# A nanobody against a TBC1 domain-containing protein

The binder covers a mixed surface on its target, a TBC1 domain-containing protein from Sauria. On one side, a helical face presents hydrophobic side chains flanked by charges. On the other, strands and loops offer backbone groups for hydrogen bonding.

Target sequence: MSDDDRKEVVNIQTWINKPDIKHHFPCSEVKESGHMFPSHLLVTTTHMYCLREIVSRKGFAYIQSRQALNAVVKITSKKKHPELITFKYGNSTASGIEILAIERYLIPNAGDATKAIKLQIMKVLDALES

Starting nanobody: EVQLVESGGGLVQPGGSLTLSCAASGFTSSRYNMAWYRQAPGKKRELVAGITRYGGMKYADSVKGRFTISRDNAKNSVYLQMNSLRAEDTAVYYCAAIFQGGLDSWYAKYWGQGTLVTVSS

Computed backbone of the complex, before any changes:
């Protein structure tokens, strides 16, 4: 927790209302332990952010993660838990796909959310081919 | 005009061999992960083999050891050598150019129209 004290704290409504936010998905961040943290998944033209709510400071969140959309290499879910979405971030290499980070989110209407995120990823990738 | 054109499909007996070719035009295929997918009647399209822009290769378990993907960047082409063919390999085979980041079909920017492979005695 003391290492988490260095994370940037932001006002949730201010961030949701930023003009570069393309999508907002209320969700739960799910850790390997199974613990869940109320969060907000925000998608810009180029990045995806997880804002983890701060229980003791209503309306505020930590910027828990910031990931480039063009770094997404896998988006998966299990048949029995279609609302629990796993994002894997990394690179393509000569030896295959290198995974650098894994994040899991429990997202209401996960099918719609993943469709929107995939479309924004494709827009980023198209824009990089100029 | 951008195109991926598959060729080399046909009728072959079980145990036989075929080489599929995929010629790209209108874009530089070496910038993409390239993949072969196949679709049998009544089944979903499935990944057969992929090769990343850095040369990494992945195969479906059902074809490992029998199929080999390769690419020739100078010819802007990708190949699938298919050996020890079986009836279950019967399908339309599609070439795809896939954005960096994976071999999943939702990442595909370009698709060929397909070439039919029929394995029957």
């Amino acid at each position: 927790m003391s290492d988490d004290d260095r994370k940037e704290v932001v006002n949730i409504q201010t961030w949701i209302n930023k003009p570069d936010i393309k999508h907002h998905f209320p969700c739960s961040e799910v850790k390997e332990s199974g613990h869940m943290f109320p969060s907000h998944l925000l998608v810009t033209t180029t990045h995806m952010y997880c804002l983890r709510e701060i229980v003791s400071r209503k309306g505020f969140a930590y910027i828990q993660s910031r990931q480039a959309l063009n770094a997404v290499v896998k988006i998966t879910s299990k048949k029995k838990h279609p609302e629990l979405i796993t994002f894997k971030y990394g690179n393509s290499t000569a030896s295959g796909i290198e995974i650098l980070a894994i994040e899991r989110y429990l997202i209401p209407n996960a099918g719609d959310a993943t469709k929107a995120i995939k479309l924004q990823i494709m827009k980023v990738l198209d824009a990089l081919e100029s | 005009e951008v195109q991926l054109v598959e060729s080399g499909g046909g009728l072959v007996q079980p145990g036989g061999s075929l080489t599929l070719s995929c010629a790209a035009s209108g874009f530089t295929s070496s910038r993409y992960n390239m993949a072969w997918y196949r679709q049998a009647p009544g089944k979903k399209r499935e990944l057969v083999a992929g090769i990343t822009r850095y040369g990494g290769m992945k195969y479906a378990d059902s074809v490992k050891g029998r199929f080999t993907i390769s690419r020739d960047n100078a010819k802007n082409s990708v190949y699938l050598q298919m050996n020890s063919l079986r009836a279950e390999d019967t399908a339309v085979y599609y070439c795809a150019a896939i954005f960096q980041g994976g071999l999943d079909s939702w990442y595909a920017k370009y698709w060929g129209q397909g070439t039919l492979v029929t394995v029957s005695s």

Nothing here is measured in a lab: structures and outcomes alike are computer predictions. Numbering runs sequentially along each chain, without an antibody scheme. Each candidate makes one swap in a binding loop (CDR) of the incumbent, the best design so far, and is compared with it.

## CDR3 between helix and strand

The first candidate, W to D at position 106, is predicted to bind far worse. The tryptophan rests against target I75, K118, I121 and M122, whereas the aspartate variant has no reliable placement on the target. A short, charged side chain probably cannot cover this largely hydrophobic patch.

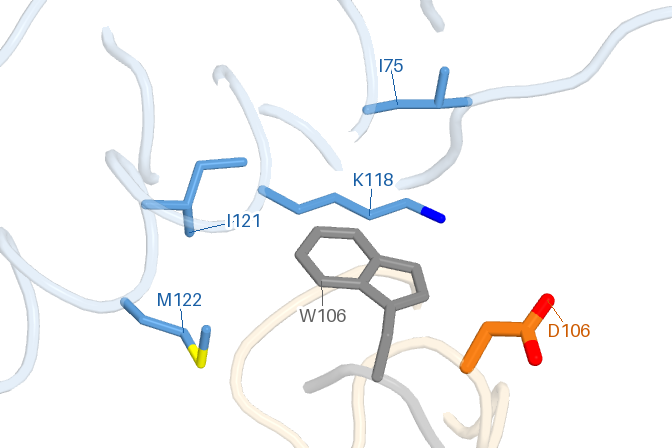
W to D at position 106 beside target I75, K118, I121 and M122, with the old side chain gray, the new one orange and target residues blue. Only one of the repeated predictions is pictured each time, with dashes for its possible hydrogen bonds; the text follows the consensus of the predictions, so the two can differ.

Checked in silico, W to L at position 106 looks like a large downgrade. Leucine keeps the hydrophobic character, yet no dependable complex emerges. The patch seems to need the size or flat shape of the ring as well.

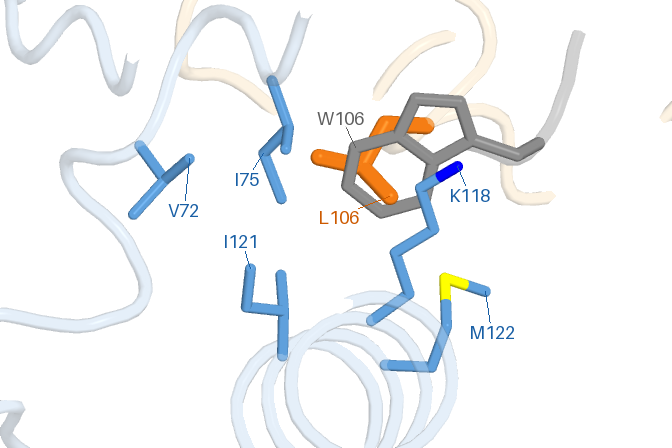
W to L at position 106, near target I75, K118, I121 and M122.

With G to V at position 102, the nanobody is expected to bind far worse. The glycine only grazes target V73, S92 and I97, and the valine variant cannot be placed with certainty. Such slight contacts explain little, but glycine may permit a loop shape that valine resists.

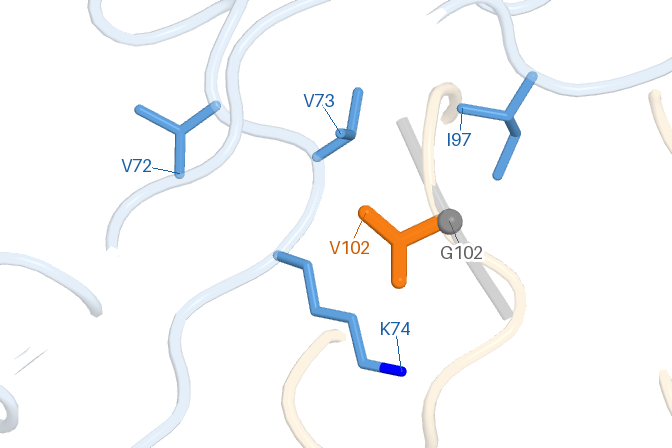
G to V at position 102, near target V72, V73, K74 and I97.

## CDR2 beside the target loop

When it comes to K to E at position 58, predicted binding gets far better. The lysine sits near target K74, positive against positive. Glutamate removes that pairing, lies against target G96 and I97, and hydrogen-bonds to the I97 backbone. Binder T52, G56 and L103 also gain contacts, suggesting that relief from repulsion lets the surfaces settle together. This candidate becomes the incumbent.

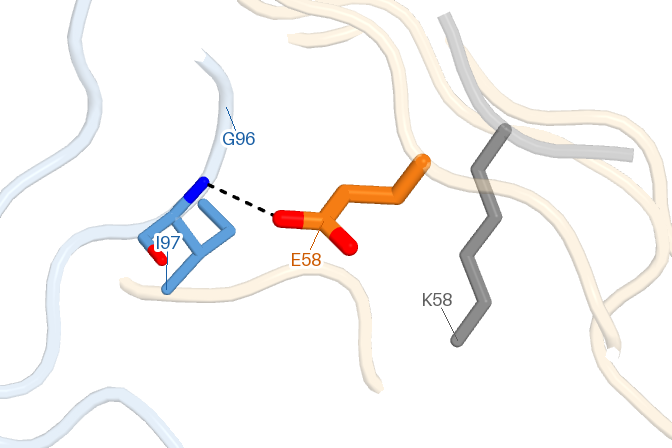
K to E at position 58, near target G96 and I97.

## The hydrophobic contacts of CDR3

For W to D at position 106, now alongside E58, the modelled interface is far worse. Aspartate forms a salt bridge with target K118 but gives up target I75, I121 and M122. Binder Y107 also loses its hold on target V72 and V73, though it reaches M122. One charge pair apparently cannot replace broad hydrophobic contact.

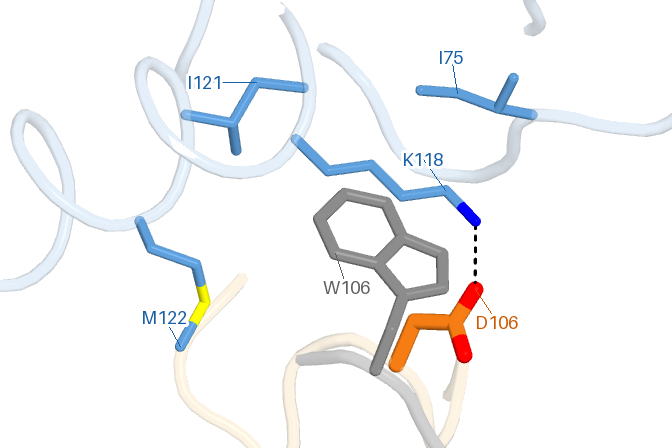
W to D at position 106, near target I75, K118, I121 and M122.

In silico, L to D at position 103 comes out as a large downgrade. Leucine leans on target I97, while the aspartate variant finds no convincing bound arrangement. The likely cost is stripping water from a charge beside a nonpolar partner.

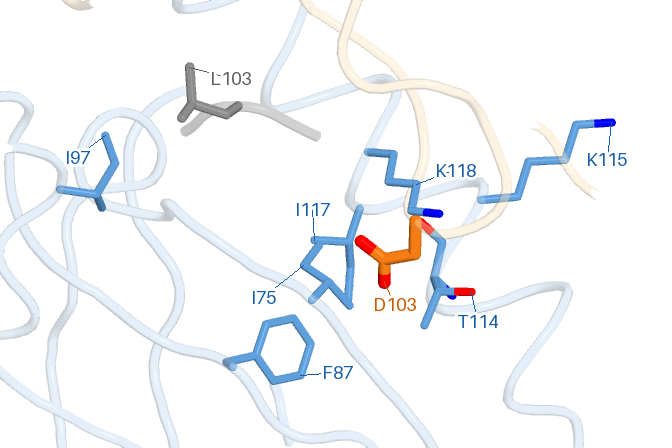
L to D at position 103, laid onto the incumbent's pose, near target I75, I97 and K118.

With Y to F at position 107, the nanobody is predicted to bind better. Tyrosine touches target V73 and hydrogen-bonds to the backbone of V72 and V73. Phenylalanine, lacking the hydroxyl, loses those bonds but keeps V73 and adds target L125. Nonpolar contact seems worth more here than the hydrogen bonds. F107 joins E58 in the incumbent.

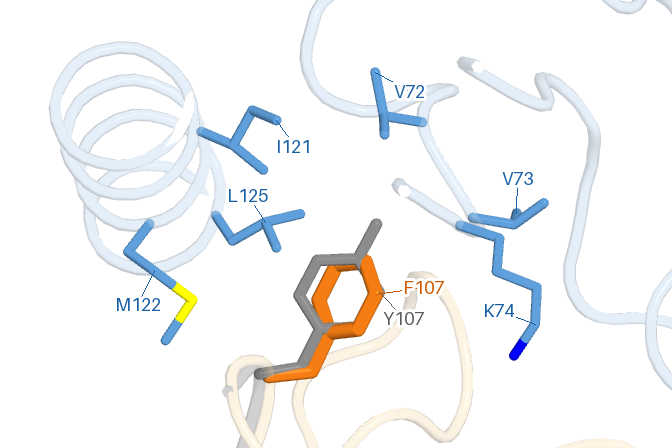
Y to F at position 107, near target V72, V73 and L125.

## The strand side and the acidic rim

As for Y to D at position 54, computed binding gets worse. The ring spans target S92, T93 and A94, whereas aspartate reaches only A94. Reduced coverage of this stretch is the probable cause.

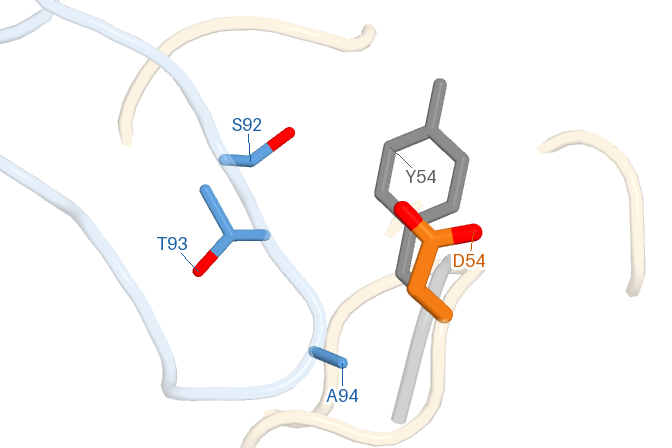
Y to D at position 54, near target S92, T93 and A94.

For G to V at position 102, this time with E58 and F107, predicted binding is far worse. Glycine brushes target V72, V73 and I97, and valine brushes only V73. Despite some gains elsewhere, binder D104 loses its salt bridge to target K74, and binder F99 loses target M122 and D126. The branched side chain appears to disturb the wider loop.

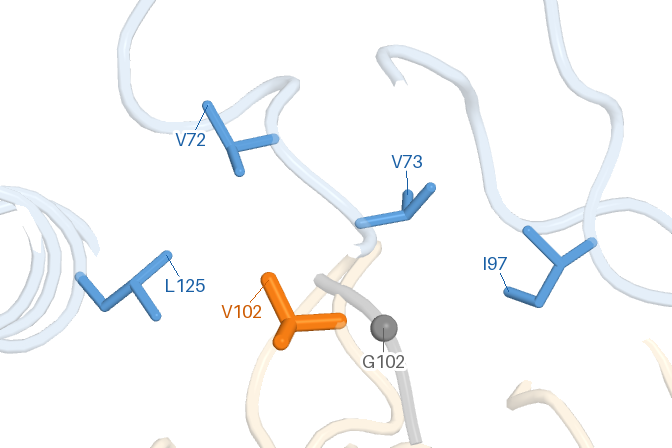
G to V at position 102, near target V72, V73, I97 and L125.

Checked computationally, K to D at position 109 looks like a major step down. Lysine forms salt bridges with target D126 and E129, and the variant yields no trustworthy complex. Placing an acid beside two others presumably turns attraction into repulsion.

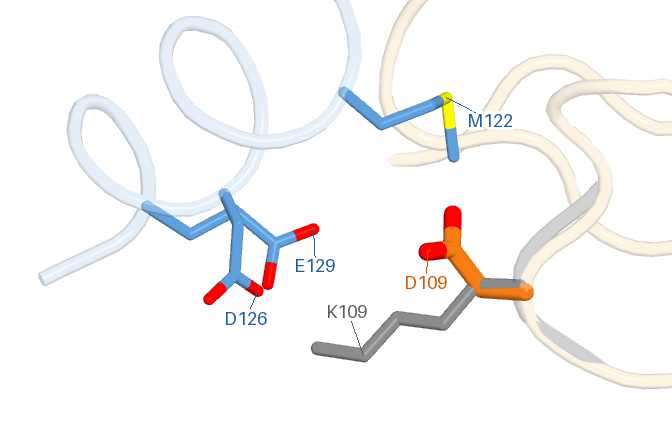
K to D at position 109, laid onto the incumbent's pose, near target M122, D126 and E129.

With G to Y at position 101, expected binding is far weaker. The glycine backbone hydrogen-bonds to target S92, while tyrosine instead contacts target N70 and L125. Accommodating the ring may pull the backbone away from a useful anchor.

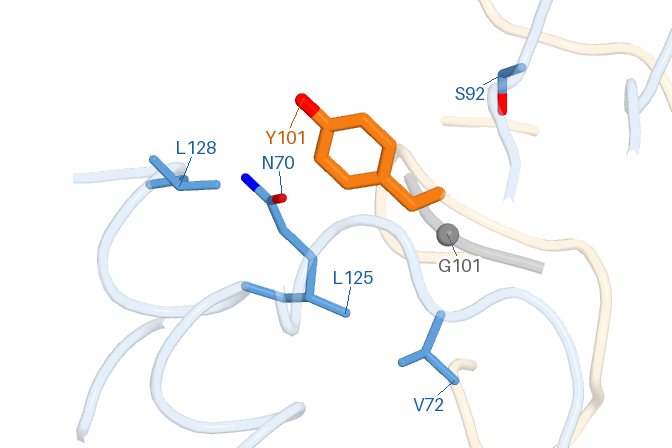
G to Y at position 101, near target N70, S92 and L125.

Turning to T to L at position 52, modelled binding falls sharply. Threonine fits against target S92 and G96 and hydrogen-bonds to the T93 backbone. With leucine, the nanobody's placement is uncertain. The missing hydroxyl, the added bulk or both could be responsible.

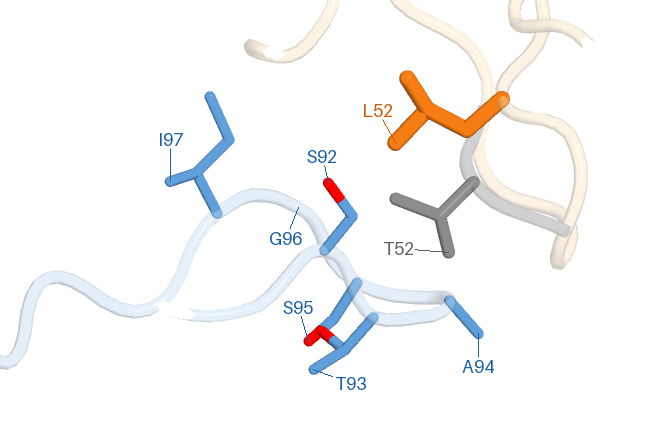
T to L at position 52, near target S92, T93 and G96.

## CDR3 from base to tip

The variant with F to R at position 99 is predicted to bind better. Phenylalanine lies against target M122, L125, D126 and E129. Arginine keeps the first three and adds a salt bridge to D126, although binder W106 loses target M122. A long aliphatic stem with a positive tip seems suited to this boundary between hydrophobic and acidic surface. R99 is carried forward.

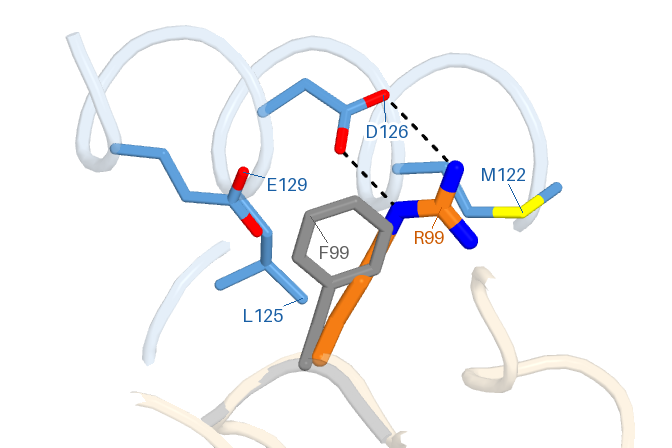
F to R at position 99, near target M122, L125, D126 and E129.

In silico, L to Y at position 103 looks like a large downgrade. Leucine contacts target I97, but tyrosine moves to target I75, K118, I121 and M122, the patch that binder W106 uses. New polar contacts form, while binder Y32 loses target E129. The larger ring apparently favors a different, poorer arrangement.

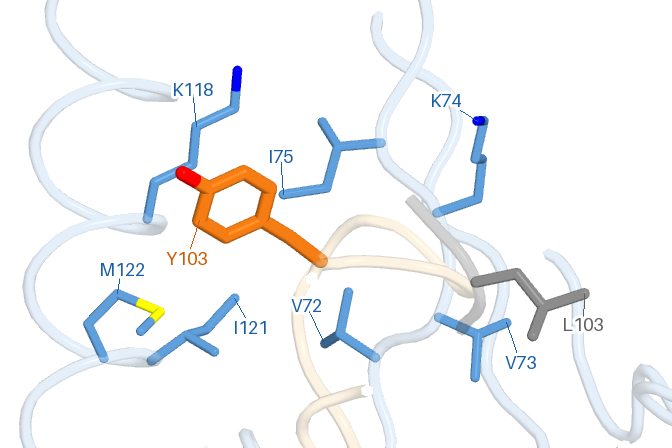
L to Y at position 103, with the old binder laid onto the new pose, near target I75, K118, I121 and M122.

With R to L at position 99, the nanobody is expected to bind worse. Leucine keeps target M122 and L125, and binder W106 regains M122, but both the contact and the salt bridge with target D126 disappear. This supports the inference that charge gives arginine its advantage over both nonpolar residues.

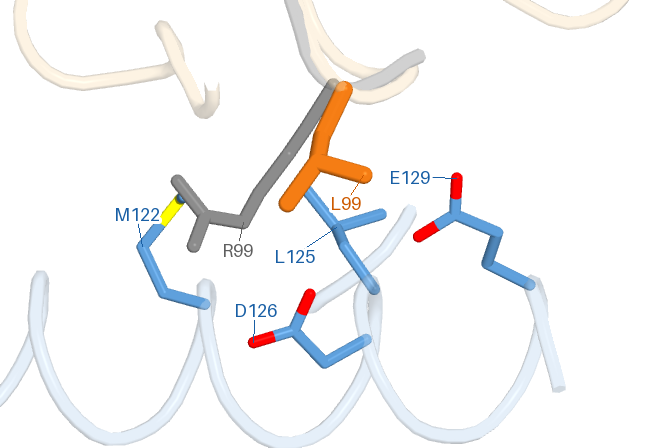
R to L at position 99, near target M122, L125, D126 and E129.

When it comes to G to W at position 102, predicted binding gets far worse. Tryptophan presses on target I97, which glycine only skims, and binder Q100 and L103 find new partners. However, binder G101 loses its hydrogen bond to target S92. As with valine, a side chain here seems to rearrange the loop at its neighbors' expense.

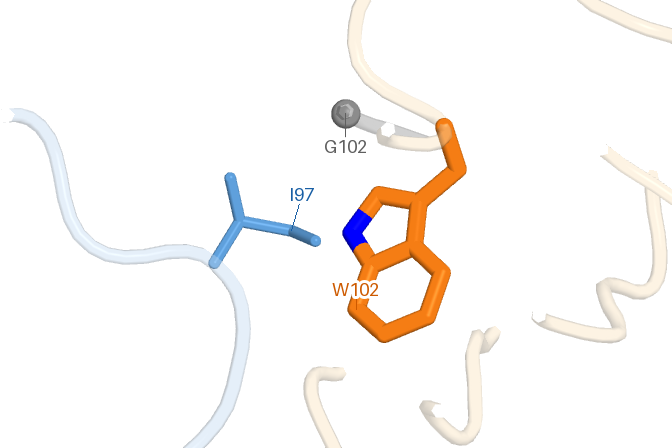
G to W at position 102, with the old binder laid onto the new pose, near target I97.

## The whole interface

The best design combines K to E at position 58, Y to F at position 107 and F to R at position 99. It is predicted to bind far better than the start, with a confidently modelled interface.

Final sequence: EVQLVESGGGLVQPGGSLTLSCAASGFTSSRYNMAWYRQAPGKKRELVAGITRYGGMEYADSVKGRFTISRDNAKNSVYLQMNSLRAEDTAVYYCAAIRQGGLDSWFAKYWGQGTLVTVSS

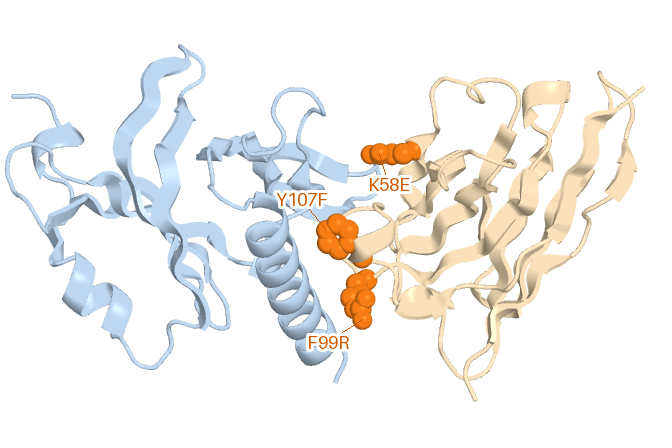
The final complex, with the target pale blue, the binder pale orange and the side chains that differ from the start as orange spheres.

At the hydrophobic center, the predictions favor tryptophan at binder position 106 against target I75, K118 and I121, phenylalanine at 107 against target V73 and L125, and leucine at 103 against target I97. Around it they favor complementary charges: binder R99 and K109 toward the target's acidic D126 and E129, and glutamate at 58, where lysine sits close to target K74.

Along target S92 to A94, they favor a small hydrogen-bonding threonine at binder position 52 and a broad ring at 54. Binder Y32 and D104 also make polar contacts, though no swap tests them.

The predictions argue against shrinking binder W106, putting aspartate on nonpolar contacts, facing like charges, enlarging binder L103 to tyrosine, or adding bulk at binder G101 and G102, where glycine probably preserves the loop's shape.